# Side-chain replacements in a nanobody against an Actinosynnema DUF306 protein

The nanobody covered a threonine-rich surface of a DUF306 domain-containing protein from Actinosynnema, where a strand and its flanking acidic loops lay beside a helix. All structures and outcomes described here were computed, and none was tested experimentally.

Target: MPRPAAMTRLLLLAFLLTACGHAPASEPPPPRGAFTATAATSQGEPRPFAPGTEVRATFTDDGRLVVHGGCNTLSGQVDAGGGELTLTEPSTTEMACDDPRTEQDRFLTALLTATPTWRLDGDTLHLTTQDAGLTLTRD

Starting nanobody: QVQLQESGGGLVQPGGSLRLSCAASGSFSSILLVGWYRQPPGKQREWVATINSASNTKYADSVKGRFAISRDNAKNTVYLQMNDLKPEDTAVYYCNALTGRGSSWGQGTQVTVSS

In silico complex, binder last:
């Protein structure tokens, strides 16, 4: 005796697999892993990095952001929802450095505490505020 | 370098209001970000609200529309106005401030919402 119920259940499974494509997934996954900064802007103009420094940002699996700014390290918890980075429980190291590296740390801290928008295009991460931007490439 | 003192906690009935203060003192150049956090009994500390140097504010979903963060730069003080308080808002409330020279926590102020 054929079992028509098995055919009907198979069609329902195919329908459910097709319907999974209609789930609203409007939020991209948060950035993960390590990035190295390649460009910065301030007031719409290119801003050079302090000589001899490398700016690195790591988004950890447990939701922390760690930024090496060339003198100090800024870290904290980060929420990437809604296309914006919200930094909470921030901390920073307190090394004394020359003026260019200190000014770079302040630039990065101001950008990151201004709730920048973020966009990830392949391996390129863009962080943008009204007055500043940072472009980073995945390591 | 920066020292923080919270005040304004206490016992309040449900639906009541409190205003917390976070007063900053000591040696610092500017305050870049201030946050309020709370630790409910037996739970981990959780974020409540932040205000940055441009007075942009952000709130946790659980307090939106009931709490308001503000700052008075002349007094180096940040406030948390808490309205329509609920038993779930019972916690020790802490402030954290990020400056150009690092960050600091206050020692906390107890808020208890009970009949």
């Amino acid at each position: 005796m054929p079992r028509p119920a098995a055919m009907t259940r198979l069609l329902l499974l195919a329908f459910l697999l097709t319907a999974c494509g209609h789930a609203p997934a409007s939020e991209p996954p948060p950035p993960r892993g390590a990035f190295t900064a390649t460009a910065a802007t301030s007031q719409g103009e290119p801003r050079p990095f302090a000589p001899g420094t490398e700016v690195r940002a790591t988004f950890t699996d447990d939701g922390r952001l760690v930024v090496h700014g060339g003198c100090n390290t800024l870290s904290g918890q980060v929420d990437a929802g809604g296309g914006e980075l919200t930094l909470t429980e921030p901390s920073t190291t307190e090394m004394a450095c020359d003026d260019p590296r200190t000014e770079q740390d302040r630039f990065l801290t101001a950008l990151l505490t201004a709730t920048p928008t973020w966009r990830l295009d392949g391996d390129t991460l863009h962080l943008t505020t009204q007055d500043a931007g940072l472009t980073l490439t995945r390591d | 370098q920066v020292q923080l003192q919270e005040s304004g906690g206490g016992l309040v009935q449900p639906g009541g209001s409190l205003r917390l203060s976070c007063a900053a003192s000591g040696s610092f150049s500017s305050i870049l970000l201030v946050g309020w956090y709370r630790q409910p009994p037996g739970k981990q500390r959780e974020w409540v609200a932040t205000i940055n140097s441009a007075s942009n504010t952000k709130y946790a979903d659980s307090v939106k529309g009931r709490f308001a963060i503000s700052r008075d730069n002349a007094k180096n003080t940040v406030y948390l106005q808490m309205n329509d308080l609920k038993p779930e808002d019972t916690a020790v409330y802490y402030c954290n401030a990020l400056t150009g020279r690092g960050s600091s926590w206050g020692q906390g102020t107890q808020v208890t919402v009970s009949s």

Numbering is sequential along each chain and follows no antibody scheme. Initially, the binder's CDR1 leucines, Leu32 and Leu33, rested on target helix residues Thr109 and Thr113. Framework residues Tyr37, Arg45, Trp47 and Trp105 covered target Thr86, Thr88 and Glu89. CDR2 reached target Glu84, Thr113 and Thr115, and CDR3 met target Pro90. Each variant was built on, and compared with, the best design so far, called the working design.

## S29K+G102E

With S29K+G102E, the binder's engagement with the target was predicted to be severely impaired, and no reliable pose emerged. In CDR1, Ser29 had made no steady contact, while Gly102 in CDR3 had grazed target Thr92 and Glu94. A glutamate there might repel Glu94 or strain the loop, but neither replacement was tested alone. The starting design was kept.

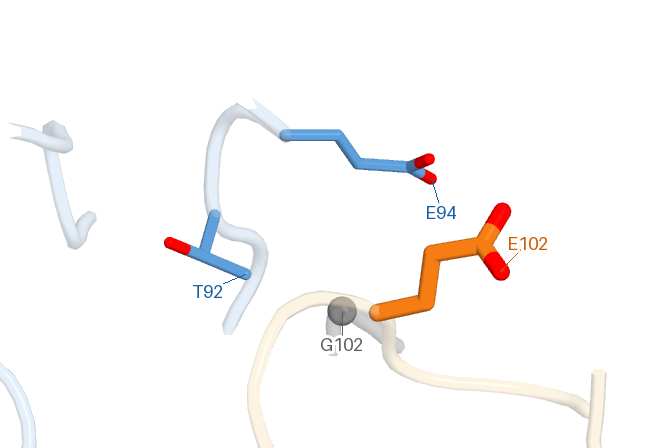
G102E near target Thr92 and Glu94, with the old side chain gray, the new one orange and target residues blue. Only one of the repeated predictions is pictured each time, with dashes for its possible hydrogen bonds; the discussion ignores those that don't recur across predictions.

## K58I

In the K58I variant, the modelled hold on the target was far weaker, again without a credible pose. Lys58 in CDR2 had formed a salt bridge with target Glu84 and lain against Thr86 and Thr115. Isoleucine, being shorter and uncharged, probably could not serve this acidic patch. Lysine was retained.

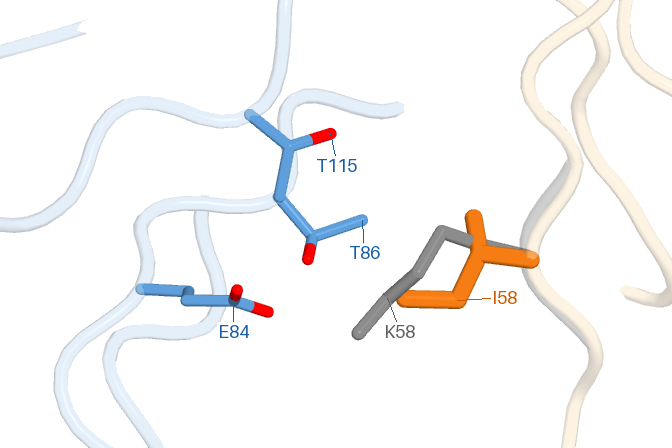
K58I laid onto the earlier pose, with target Glu84, Thr86 and Thr115.

## L98F

In predicted binding, the L98F variant was improved. Leu98 in CDR3 had rested only on target Pro90, whereas phenylalanine also reached Leu74, Thr92, Thr109 and Thr113. The larger ring appeared to fill the space between the target's loop and helix.

Elsewhere, binder Leu32 gained target Thr113, Asn52 hydrogen-bonded to Thr115, and Lys58 switched its salt bridge from Glu84 to Asp79. Binder Trp47 left target Thr86, and Ser103 lost its hydrogen bond to the Pro90 backbone. This variant became the working design.

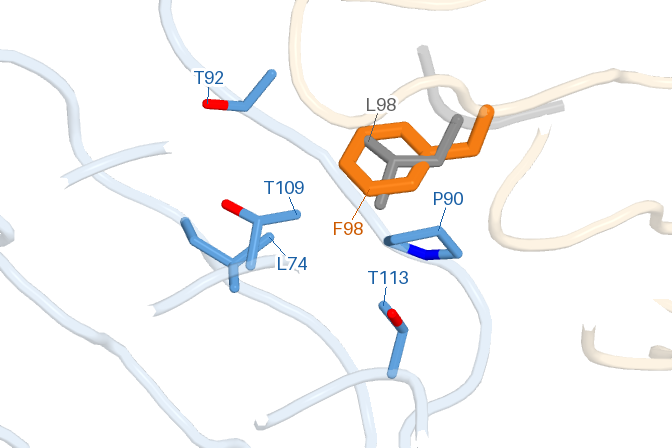
L98F with target Leu74, Pro90, Thr92, Thr109 and Thr113.

## S103N

Once the binder took on S103N, its engagement was predicted to be enhanced. Ser103 in CDR3 no longer had a steady partner, and asparagine restored the hydrogen bond to the backbone of target Pro90. Its slightly longer reach may have suited the adjusted pose. Asn103 was carried forward.

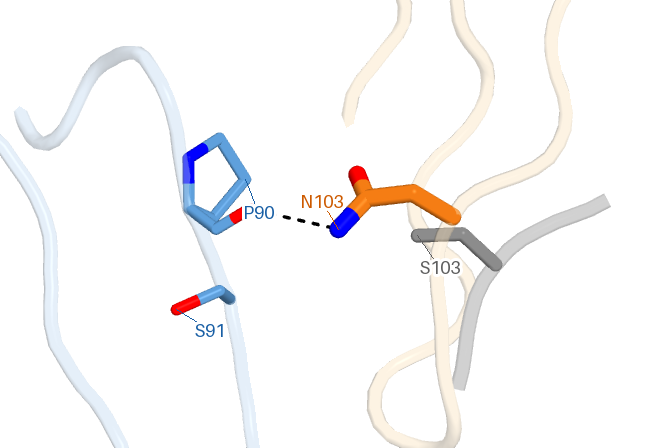
S103N with target Pro90 and Ser91.

## N56R+G100A

In the N56R+G100A variant, the computed hold was stronger. Asn56 in CDR2 had only brushed target Ala114 and Thr115, but arginine formed a salt bridge with Glu84, which Lys58 had vacated. In CDR3, Gly100 had skimmed target Thr92 and Thr109, whereas alanine settled against Arg106 on the helix. Either contact could have contributed, and both replacements joined the working design.

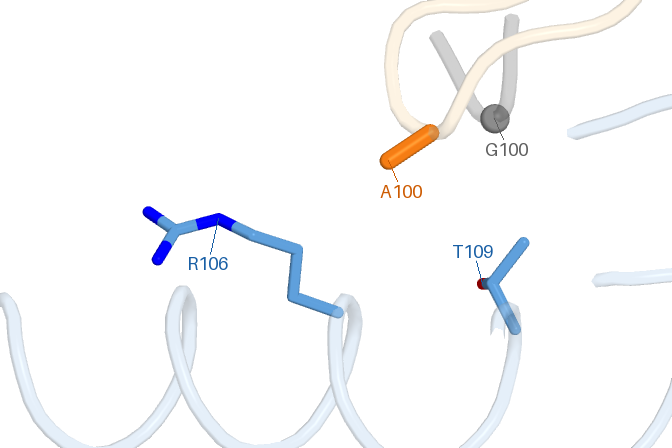
G100A with target Arg106 and Thr109.

## N103Q

In predicted binding, the N103Q variant was impaired. Glutamine lost the hydrogen bond to the target Pro90 backbone and only grazed Pro90, Ser91 and Glu94, although binder Ala100 gained contact with target Thr109. The extra methylene probably carried the amide past its partner. Asn103 stayed.

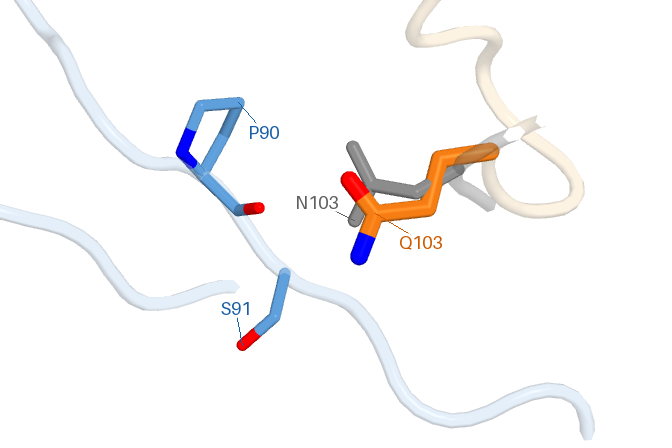
N103Q with target Pro90 and Ser91.

## G102N

With G102N, engagement was expected to be greatly impaired. Asparagine, like glycine, made only glancing contact with target Thr92 and Glu94, so the contacts did not explain the loss. CDR3 may need a backbone conformation favored by glycine, which would also fit the earlier variant containing G102E. Gly102 was kept.

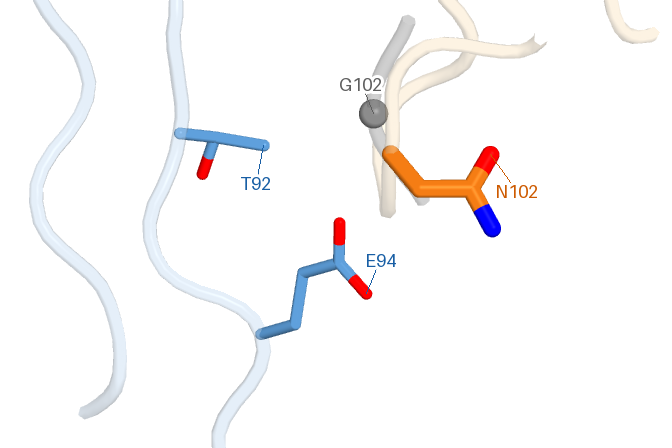
G102N with target Thr92 and Glu94.

## R56N+F98L

In the R56N+F98L variant, the modelled hold was weaker. Asn56 gave up the salt bridge to target Glu84, and Leu98 fell short of Leu74 and Thr113. Binder Leu32 also lost target Thr113, and Asn52 lost Thr115. New contacts, including binder Lys58 pairing with Glu84 again, evidently did not compensate. The working design was unchanged.

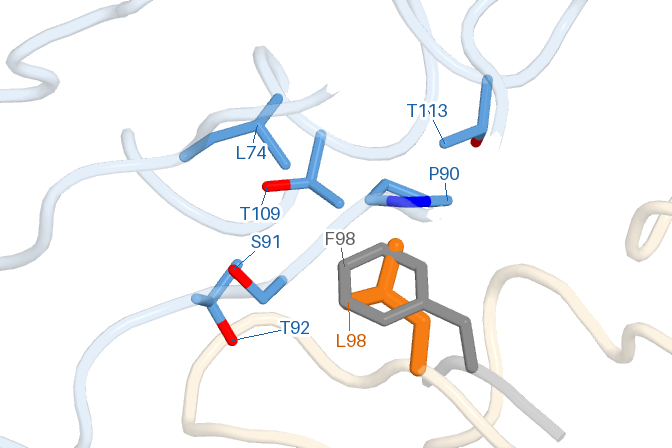
F98L with target Leu74, Pro90, Ser91, Thr92, Thr109 and Thr113.

## F98L+N103D

In predicted binding, the F98L+N103D variant was severely impaired, and its pose was unresolved. The ring spanning the target's loop and helix was gone, and aspartate could not donate a side-chain hydrogen bond to the Pro90 backbone. Its charge may also have been unfavorable near target Glu89 and Glu94. The pair was discarded.

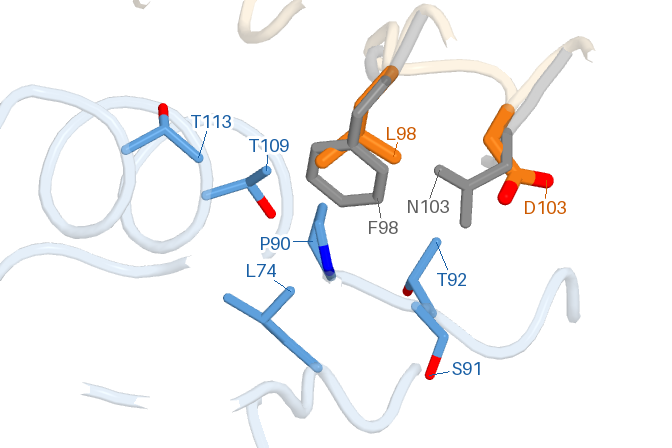
F98L+N103D laid onto the earlier pose, with target Leu74, Pro90, Ser91, Thr92, Thr109 and Thr113.

## F98L+N103S

When the binder took on F98L+N103S, its predicted engagement fell sharply. Serine kept the hydrogen bond to the target Pro90 backbone, but Leu98 lost Ser91, Thr92 and Thr113. Binder Leu32, Trp47 and Asn52 also shed contacts. Reduced packing seemed the likelier cause, although the replacements acted together, and neither was adopted.

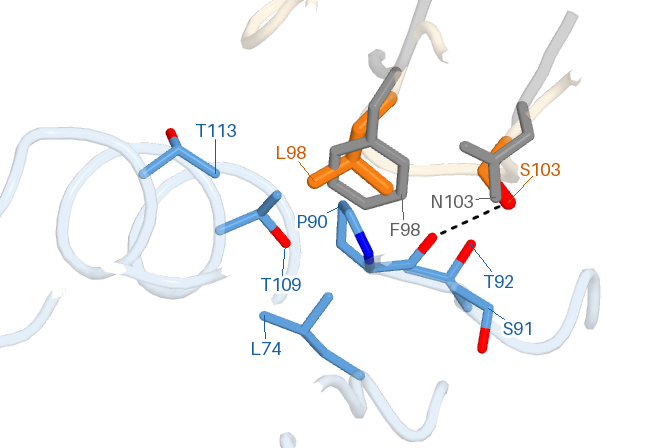
F98L+N103S with target Leu74, Pro90, Ser91, Thr92, Thr109 and Thr113.

## N52S+K58H

In the N52S+K58H variant, the computed hold was much weaker. Asn52 had hydrogen-bonded to target Thr115 and the Thr113 backbone, whereas serine scarcely reached Thr113. His58 retained target Thr86 but lost Thr88 and the Asp79 salt bridge. Both shorter side chains thus gave up polar anchors in CDR2, and their effects could not be separated. Asn52 and Lys58 remained.

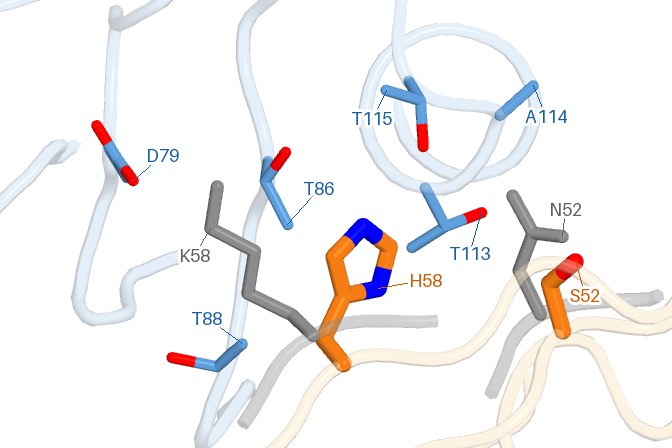
N52S+K58H with target Asp79, Thr86, Thr88, Thr113, Ala114 and Thr115.

## R56K

In predicted binding, the R56K variant was essentially unchanged. Lysine preserved the salt bridge with target Glu84 and added contact with Thr115, while target Thr88 exchanged binder Lys58 for Thr50. Either long, positive side chain appeared adequate here. The working design kept Arg56.

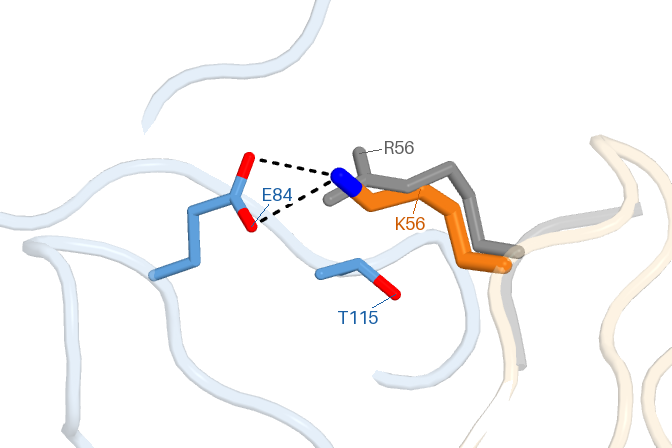
R56K with target Glu84 and Thr115.

## F98D+R101G

With F98D+R101G, engagement was predicted to be heavily impaired, and no dependable pose was found. Aspartate put a charge where the ring had lain against target Leu74, Pro90 and nearby threonines, which was probably costly. Binder Arg101 had merely brushed target Thr92 and Glu94, but glycine may also have loosened CDR3. Neither replacement was kept.

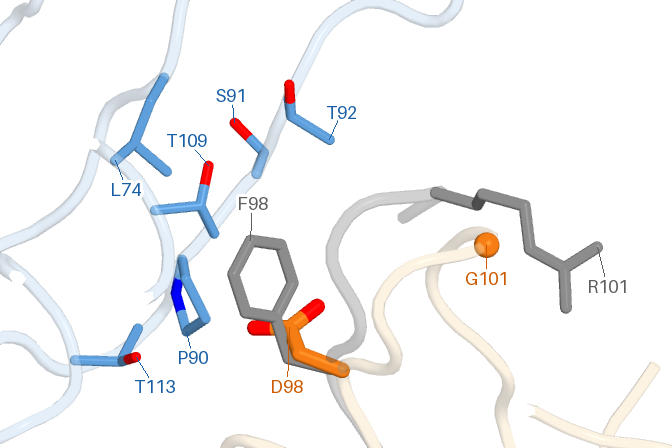
F98D+R101G laid onto the earlier pose, with target Leu74, Pro90, Ser91, Thr92, Thr109 and Thr113.

## F98L

In the F98L variant, the modelled hold was far weaker, which isolated the value of the ring. Leucine lost target Leu74, Thr92 and Thr113, and binder Leu32, Asn52 and Lys58 lost contacts with Thr113, Thr115 and Asp79, respectively. New contacts from binder residues 99 to 101 did not offset this. Phe98 therefore appeared to seat the neighboring loops as well, and it was retained. The contacts did not explain why R56N+F98L had suffered less.

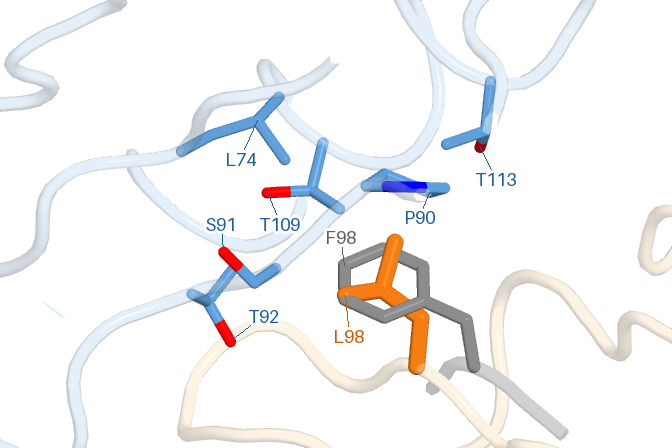
F98L with target Leu74, Pro90, Ser91, Thr92, Thr109 and Thr113.

## N52W

In predicted binding, the N52W variant was greatly impaired. Tryptophan kept a hydrogen bond to the target Thr113 backbone and lay against Thr86 and Thr88, but lost the bond to Thr115. Binder Lys58 lost packing against target Asp79 and Thr88, and Leu32 left Thr113, suggesting that the bulky indole crowded its neighbors. Asn52 stayed.

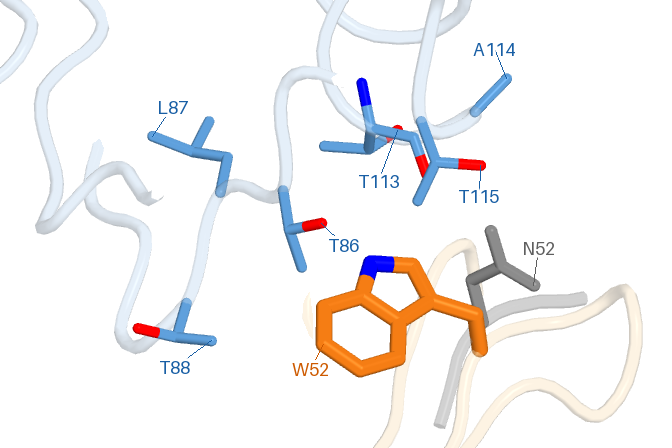
N52W with target Thr86, Leu87, Thr88, Thr113, Ala114 and Thr115.

## R101F+N103Q

After the binder took on R101F+N103Q, its engagement was expected to be impaired. Phe101 leaned on target Arg106, where arginine had only skirted Thr92 and Glu94, but Gln103 again missed the Pro90 backbone. The outcome resembled that of N103Q alone, so the added ring offered no evident rescue. The pair was not adopted.

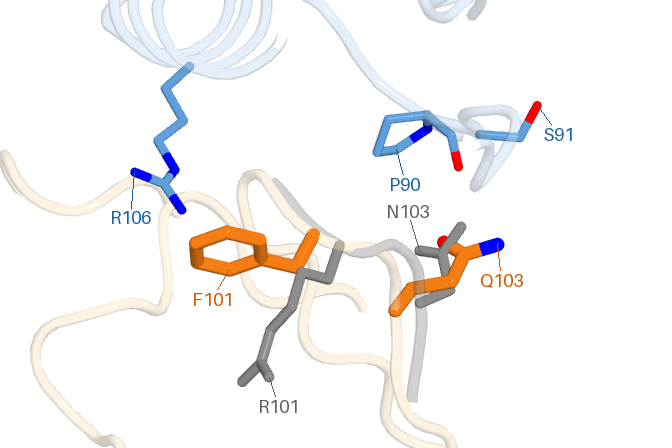
R101F+N103Q with target Pro90, Ser91 and Arg106.

## L33D+T50N

In the L33D+T50N variant, the computed hold was much weaker, with no trustworthy pose. Binder Leu33 had nestled against target Pro90 and Thr113, while Thr50 in CDR2 had only grazed Leu87 and Thr88. A charge in place of the leucine was a plausible cause, though T50N could not be excluded. The working design stood.

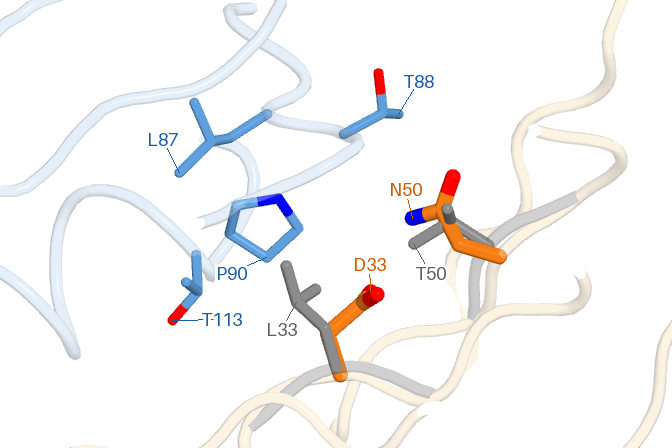
L33D+T50N laid onto the earlier pose, with target Leu87, Thr88, Pro90 and Thr113.

## Final design and target preferences

The best design carried N56R+L98F+G100A+S103N. It was predicted to bind far better than the starting nanobody, and its interface was modelled with confidence.

Final nanobody: QVQLQESGGGLVQPGGSLRLSCAASGSFSSILLVGWYRQPPGKQREWVATINSASRTKYADSVKGRFAISRDNAKNTVYLQMNDLKPEDTAVYYCNAFTARGNSWGQGTQVTVSS

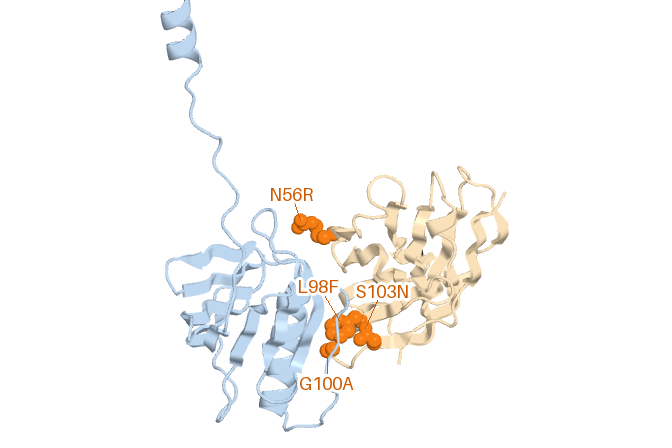
The final complex, with the target pale blue, the binder pale orange and side chains differing from the start as orange spheres.

The predictions favored a hydrophobic center, with binder Phe98 spanning target Leu74, Pro90 and the helix threonines, flanked by Leu32 and Leu33. Framework Tyr37 and Trp47 covered target Thr88 and Glu89, and Ala100 met Arg106, although none of these was varied alone. Around this center, they favored long, positive side chains on the binder: lysine at 58 for target Asp79, and arginine or lysine at 56 for Glu84. Asparagine suited binder position 52, for target Thr113 and Thr115, and position 103, for the Pro90 backbone.

The predictions disfavored leucine at binder position 98, bulk at 52, loss of the lysine at 58, glutamine at 103 and replacement of Gly102. Every variant that introduced an acidic residue lacked a reliable pose, although each also carried a second replacement.